# Designing a minibinder for a DUF4251 protein

The target is a DUF4251 domain-containing protein from Mucilaginibacter.

Target sequence: MKSVKILLILLLGTSGVPVYAQSTKAEKAAALKFAILKSVDSIEYTFVTFQGGQTYHLQVTRDSLTSVLPFTGSSISGNGYVDQTANLNLRSLDFGYTVKALKKNGRQVTITLNDVDDINKITLEIYENGNATLIINSVRRSRMIYQGYLYPGRAN

Starting binder: NSDEEELEFLENMLEMMENEEDDDDDQDNFDAMVEEQENGDEGNDGDDDEDDDDRRRRLRRQRKQMRKQNRQRFMQYLMQQMMEAERRRRQRR

Folding the sequences together gives this model.
């Protein structure tokens, strides 16, 4: 792994100041942890999960919540008796947003949609390393649980 | 240079996720979150044959498995992005 550090310095050192480009793993991790927690407080982030070789998401901003999530979600999937196979595509422009602190410097976000009747509650459990759990309670379906990570900001 | 920035972000995320271990505090947070949602569900109170300790153990195993799968899928995604970025750097096609 020695070459990786040298390669990184060379890439960052295009300005010719290698001493200034030497950030440690600990400094990079701290910056990313700060960005993740700040994104929760500033309400601008994207939950990302993977299933079936595809990426899915739920994006939250101050003005909107949108999602493209697999209907079967977690390993349990609602596939037993679920007639609907379409992705869970949510779009809300009017929602409540509250944040509660958790152990391990975690965050629990609770979101209630005022303009979507099918959804009772959306809850996110977020940790500073980016691990996140998304729970969606629906009126007509079993609770959906997704595991993913939090991208601080809008997804590419 | 957006490819390099995205790849660096994904690598840092993966490394942070690999360094964190599941523990009792993490499980307690999850259990509390699930309990809060079940309190609003009237249909489950009368038919729960599973005691609370068994349910917590089952949820712990499920969550641990899902987190492991998520890390594996994230690593696969990162490898695909690295290969795609290298193809673009060498691209003639």
């Amino acid at each position: 792994m020695k070459s990786v550090k040298i390669l990184l310095i060379l890439l960052l050192g295009t300005s010719g100041v290698p001493v200034y480009a030497q950030s440690t793993k600990a400094e990079k991790a701290a910056a990313l942890k700060f960005a993740i927690l700040k994104s929760v407080d500033s309400i601008e982030y994207t939950f990302v999960t993977f299933q079936g070789g595809q990426t899915y998401h739920l994006q939250v901003t101050r003005d909107s919540l949108t999602s493209v999530l697999p209907f079967t979600g977690s390993s349990i999937s609602g596939n037993g008796y679920v007639d609907q196979t379409a992705n869970l595509n949510l779009r809300s422009l009017d929602f409540g947003y509250t944040v509660k602190a958790l152990k391990k410097n975690g965050r629990q976000v609770t979101i209630t949609l005022n303009d979507v009747d099918d959804i009772n509650k959306i809850t996110l459990e977020i940790y500073e390393n980016g691990n996140a759990t998304l729970i969606i309670n629906s009126v007509r379906r079993s609770r959906m649980i997704y595991q993913g990570y939090l991208y601080p900001g809008r997804a590419n | 240079n957006s490819d390099e920035e995205e790849l660096e972000f994904l690598e840092n995320m993966l490394e942070m996720m690999e360094n964190e271990e599941d523990d009792d505090d993490d499980q307690d947070n999850f259990d509390a979150m699930v309990e809060e949602q079940e309190n609003g569900d009237e249909g489950n109170d009368g038919d729960d044959d599973e005691d609370d300790d068994d349910r917590r153990r089952r949820l712990r195993r499920q969550r641990k498995q899902m987190r492991k799968q998520n890390r594996q899928r994230f690593m696969q995604y990162l490898m695909q992005q690295m290969m795609e970025a290298e193809r673009r750097r060498r691209q003639r096609r």

Every structure and outcome here is a computed prediction, not a laboratory measurement.

1. The binder's Met16 rests against the target helix around Leu32, while its Asp26 contacts target Lys104 and Tyr127, and its Phe30 touches Thr133. Does M16A+D26E+F30D leave binding intact? Yes, predicted binding is essentially untouched, and the start remains the working design. Ala16 only grazes Leu32 and the other two lose their partners, but the binder sits differently, which may compensate.

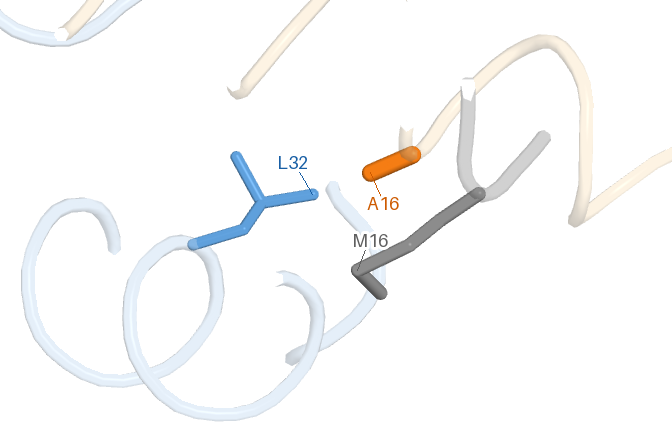
M16A beside target Leu32, with the old binder laid onto the new pose, the old side chain gray, the new one orange and the target blue. In every panel, a dashed line is a polar contact in that particular model; only those that persist from model to model count as bonds in the text.

2. Binder Met13 touches target Leu32, Ile36, Gly130 and Tyr149, and binder Asn70 lies against Gln147 and Gly148. How would binding shift with M13Y+N70Q? It is predicted to strengthen greatly, and this becomes the working design. Tyr13 keeps Leu32 and hydrogen-bonds to the target's Leu150 backbone. Gln70, one carbon longer, reaches hydrogen bonds with target Thr49 and the Phe50 backbone. Either swap, or both, could supply the gain.

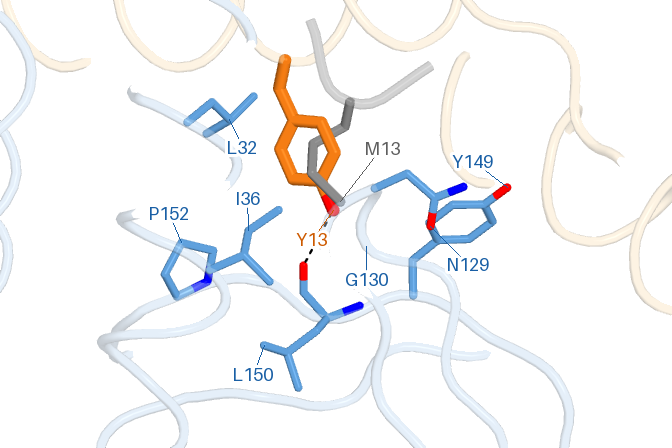
M13Y among target Leu32, Ile36 and Leu150.

3. Binder Phe9 nestles against target Leu32, Tyr151 and Pro152; binder Gly40, in a loop, has no steady partner, and Arg63 touches target Gln147. Is binding better after F9T+G40E+R63L, or not? Not better: the prediction is about the same, so the swaps are dropped. Thr9 retains only Tyr151, but Glu40 pairs with target Lys121 and Leu63 adds Ile145, perhaps offsetting the lost ring.

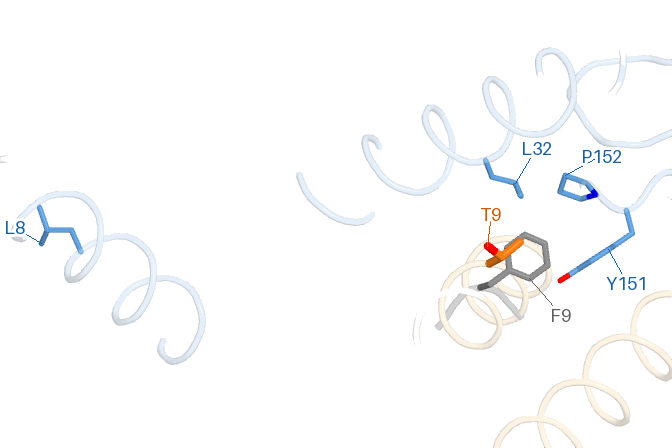
F9T near target Leu32, Tyr151 and Pro152.

4. Binder Glu8 now has no lasting contact, and binder Arg67 leans on target Gln147. Does E8D+R67Q leave binding intact? Yes, modelled binding hardly moves, and the working design stays. Asp8 is also free, and Gln67 still meets Gln147, suggesting that this contact needs no positive charge.

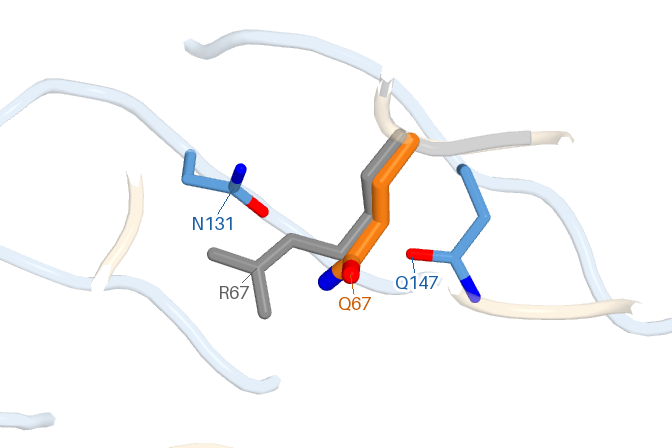
R67Q with target Asn131 and Gln147.

5. Binder Asp26 touches target Tyr127, and Phe74, on the binder's third helix, meets target Phe50 and Tyr149. What would D26T+F74D do to binding? It is predicted to weaken greatly, so neither is kept. Both positions retain those neighbours, and Asp74 even hydrogen-bonds to Tyr149, but the pose shifts. Burying a charge among aromatic rings is the likely cost, though Thr26 may contribute.

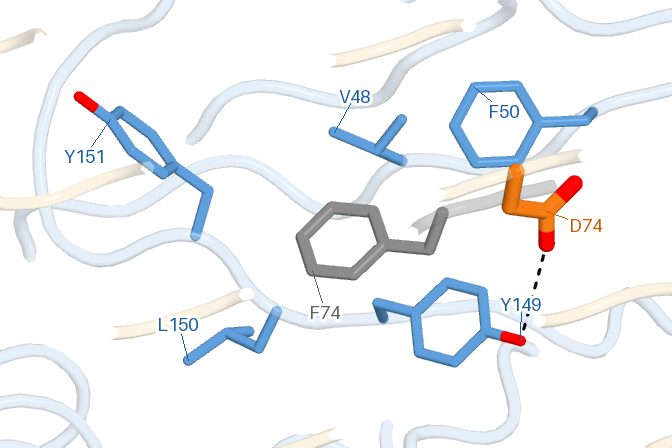
F74D among target Val48, Phe50 and Tyr149.

6. Binder Asn29 hydrogen-bonds to target Tyr127 and the Lys103 backbone, as binder Gln70 does to Thr49 and the Phe50 backbone. Is binding better after N29H+Q70F? No, it is predicted to be worse, and the pair is discarded. The binder shifts, His29 bonds to target Glu125 instead, and Phe70 touches only Gln147 and Gly148. A bulky ring may fit poorly against these target strands.

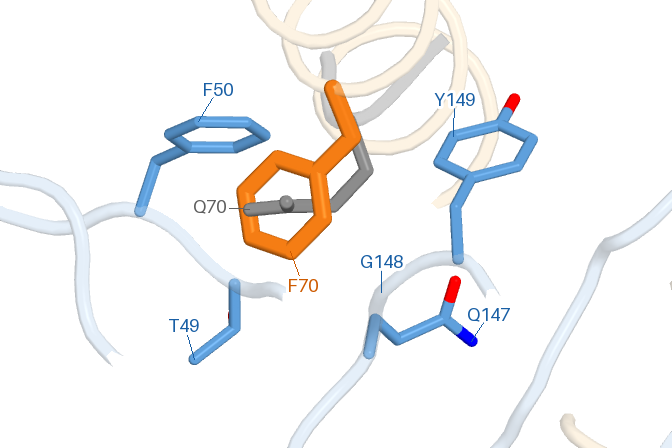
Q70F beside target Thr49, Phe50 and Gln147.

7. Binder Tyr13 touches target Leu32 and bonds to the Leu150 backbone, while binder Arg71 lies on Tyr149. Does binding survive Y13F+R71H? Yes, essentially unchanged in the prediction, so the working design stands. His71 keeps Tyr149, and Phe13 contacts target Leu32 and Ile36 without the hydrogen bond. The tyrosine's hydroxyl therefore looks dispensable.

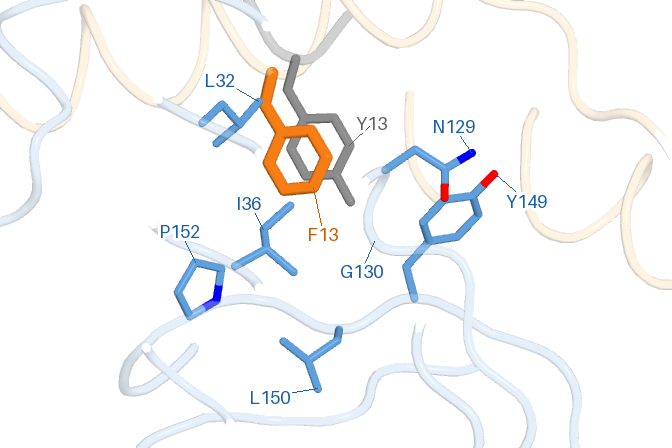
Y13F among target Leu32, Ile36 and Leu150.

8. Binder Glu38 just brushes target Arg143, while binder Gln70 spans Thr49, Phe50, Gln147 and Gly148. How would binding respond to E38D+Q70D? It is expected to weaken, and both are left behind. The pose shifts, Asp38 has no steady contact, and Asp70 keeps only Phe50. A short, charged side chain probably gives up water here for little return.

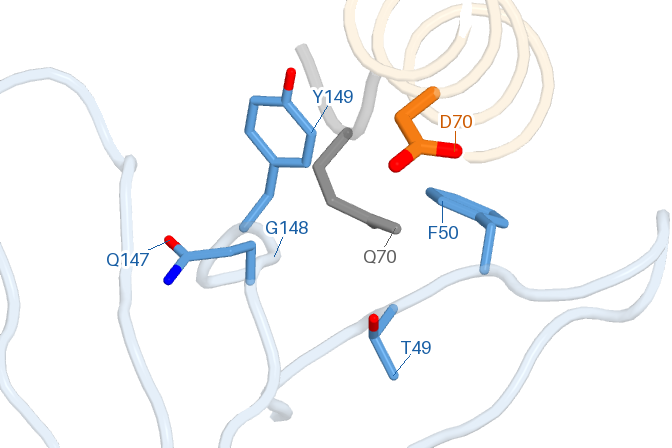
Q70D beside target Thr49, Phe50 and Gln147.

9. Binder Gln70 hydrogen-bonds to target Thr49 and Phe50, and its neighbour Arg71 touches target Tyr149. Is binding better after Q70T+R71K, or not? Not better, but about level as modelled, so nothing carries forward. Lys71 keeps Tyr149, and Thr70 settles against target Gln147, Gly148 and Tyr149. Glutamine's hydrogen bonds thus seem replaceable when the substitute is compact and uncharged.

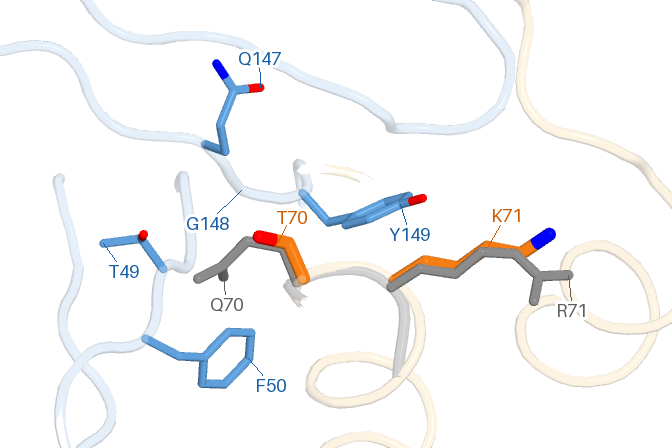
Q70T+R71K with target Gln147, Gly148 and Tyr149.

10. Binder Asn29 contacts target Leu102, Lys103 and Tyr127, whereas binder Asp41 and Met83 have no steady partners. Does N29Q+D41E+M83A leave binding intact? Yes, and predicted binding improves, making this the working design. Gln29 simply rests on Tyr127, and the other two stay free. Binder Asp23 and Asp25 gain salt bridges to target Lys104, and binder Phe30 reaches Glu125. That resettling may explain the gain, which cannot be assigned to one swap.

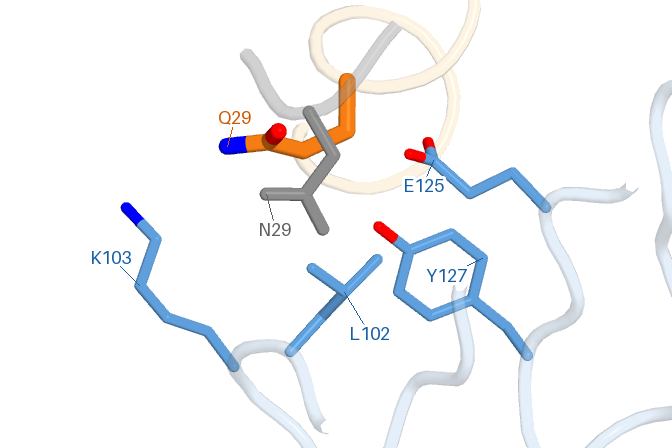
N29Q near target Leu102, Lys103 and Tyr127.

11. On the binder's first helix, Glu6 bonds to target Asn156, Asn12 touches Lys28, and Met16 reaches Leu32, Lys33 and Asn129. How would binding shift with E6F+N12V+M16I? It is predicted to fall sharply, so all are dropped. Phe6 moves to target Tyr151, Val12 keeps Lys28, and Ile16 holds only Leu32. Binder Glu20 also loses its salt bridge to Lys33. Lost polar contacts and branched residues that suit helices poorly may both matter.

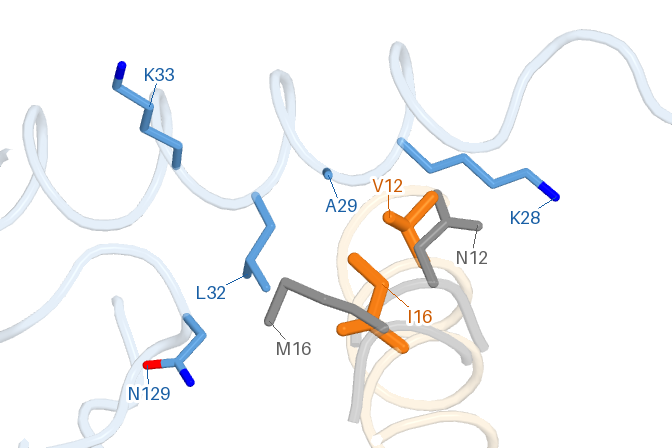
M16I+N12V facing target Lys28, Leu32 and Lys33.

12. Binder Met16 again starts against target Leu32, Lys33 and Asn129, while binder Ala32 has no lasting contact. Is binding better after M16I+A32D? No, computed binding is worse, and the working design stays. Asp32 is free, Ile16 touches target Ala29 and Leu32, and binder Glu20 again loses Lys33. Since alanine was tolerated at position 16, albeit in another pose, isoleucine's branching may matter more than its reach.

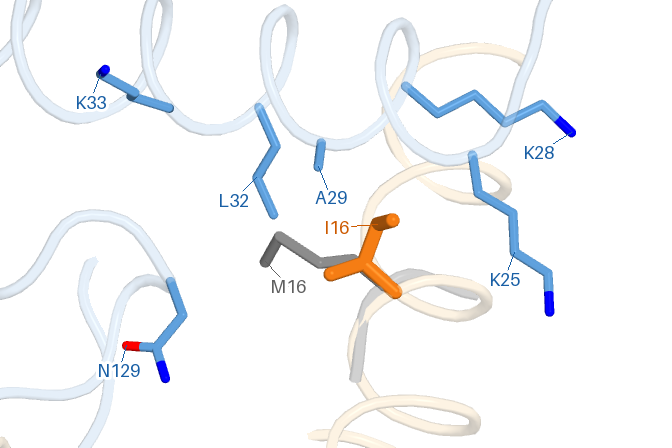
M16I facing target Ala29, Leu32 and Lys33.

13. Binder Asp25 forms a salt bridge with target Lys104, and binder Gln81 bonds to Asn156. Does D25E+Q81K leave binding intact? No, it severely impairs predicted binding and is set aside. Glu25 only skims target Lys103 and Lys104, Lys81 loses Asn156, and contacts along the binder's first helix rearrange. Both polar contacts may depend on exact geometry, so keeping a charge need not keep a salt bridge.

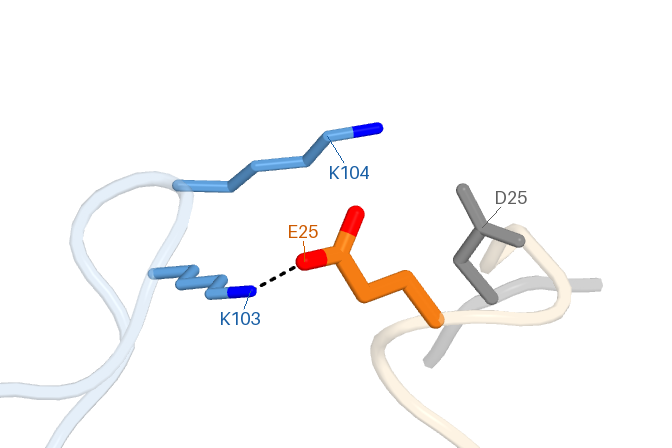
D25E near target Lys103 and Lys104.

14. Binder Asn44 sits free in a loop, while binder Tyr77 touches target Phe50, Thr55 and Tyr151 and bonds to the Asn156 backbone. What would N44E+Y77F do to binding? The prediction is that it weakens, so neither is kept. Glu44 stays free, and Phe77 retains only Phe50 and Thr55. This hydroxyl probably matters, although the added loop charge could also contribute.

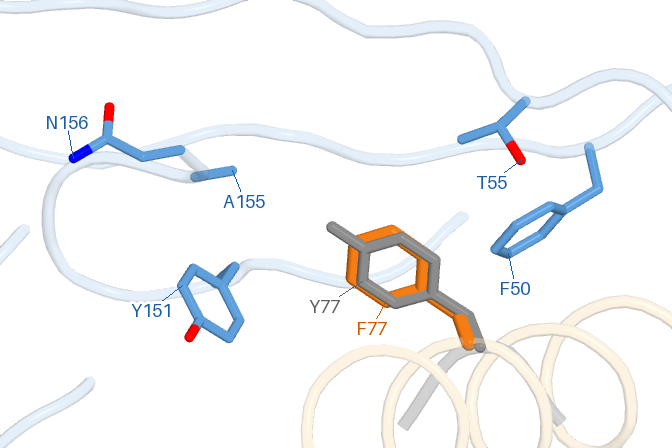
Y77F among target Phe50, Tyr151 and Asn156.

15. Binder Phe9 lies against target Leu32, Tyr151 and Pro152, and binder Tyr77 stretches from Phe50 to Asn156. Is binding better after F9W+Y77R, or not? It is predicted to be far worse, and the swaps are dropped. Trp9 adds target Ile36, but Arg77 keeps only Phe50. Losing the tyrosine is a plausible cause, though tryptophan's bulk may also disturb the fit.

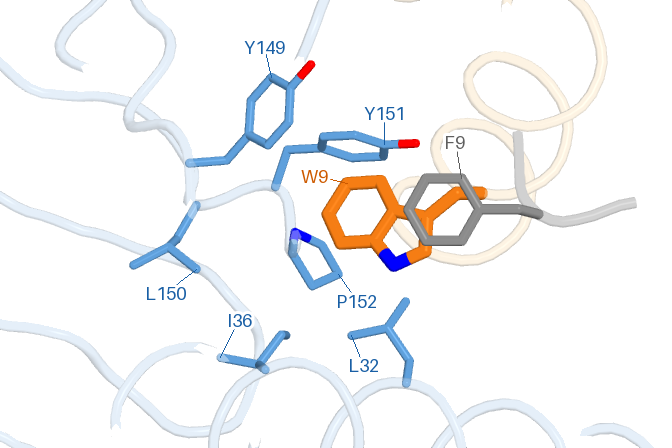
F9W among target Leu32, Ile36, Tyr151 and Pro152.

The best overall is design 10, which carries M13Y+N29Q+D41E+N70Q+M83A and is predicted, with a confidently modelled interface, to bind far better than the start.

Final binder: NSDEEELEFLENYLEMMENEEDDDDDQDQFDAMVEEQENGEEGNDGDDDEDDDDRRRRLRRQRKQMRKQQRQRFMQYLMQQMAEAERRRRQRR

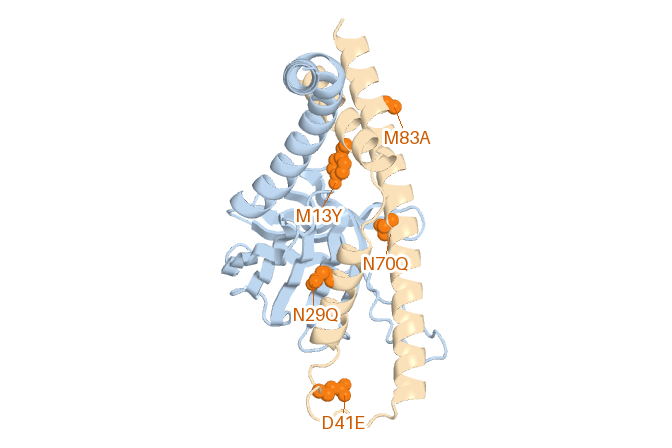
The final complex, with the target pale blue, the binder pale orange and side chains that differ from the start as orange spheres.

So what does this target want? On the binder's first helix, the predictions favor an aromatic ring at 13 and methionine over isoleucine at 16, both against target Leu32. Around the second helix, they favor aspartates at 23 and 25 facing target Lys104, with Gln29 and Phe30 on target Tyr127. On the third, they favor an uncharged polar residue at 70, either glutamine or threonine, then Phe74 against target Phe50 and Tyr149, and Tyr77 and Gln81 bonding to target Asn156.

Designs are predicted to fare worse with aspartate at 70 or 74, phenylalanine at 70, glutamate at 25, or phenylalanine or arginine at 77. Each of these swaps came with others, so its individual effect remains an inference.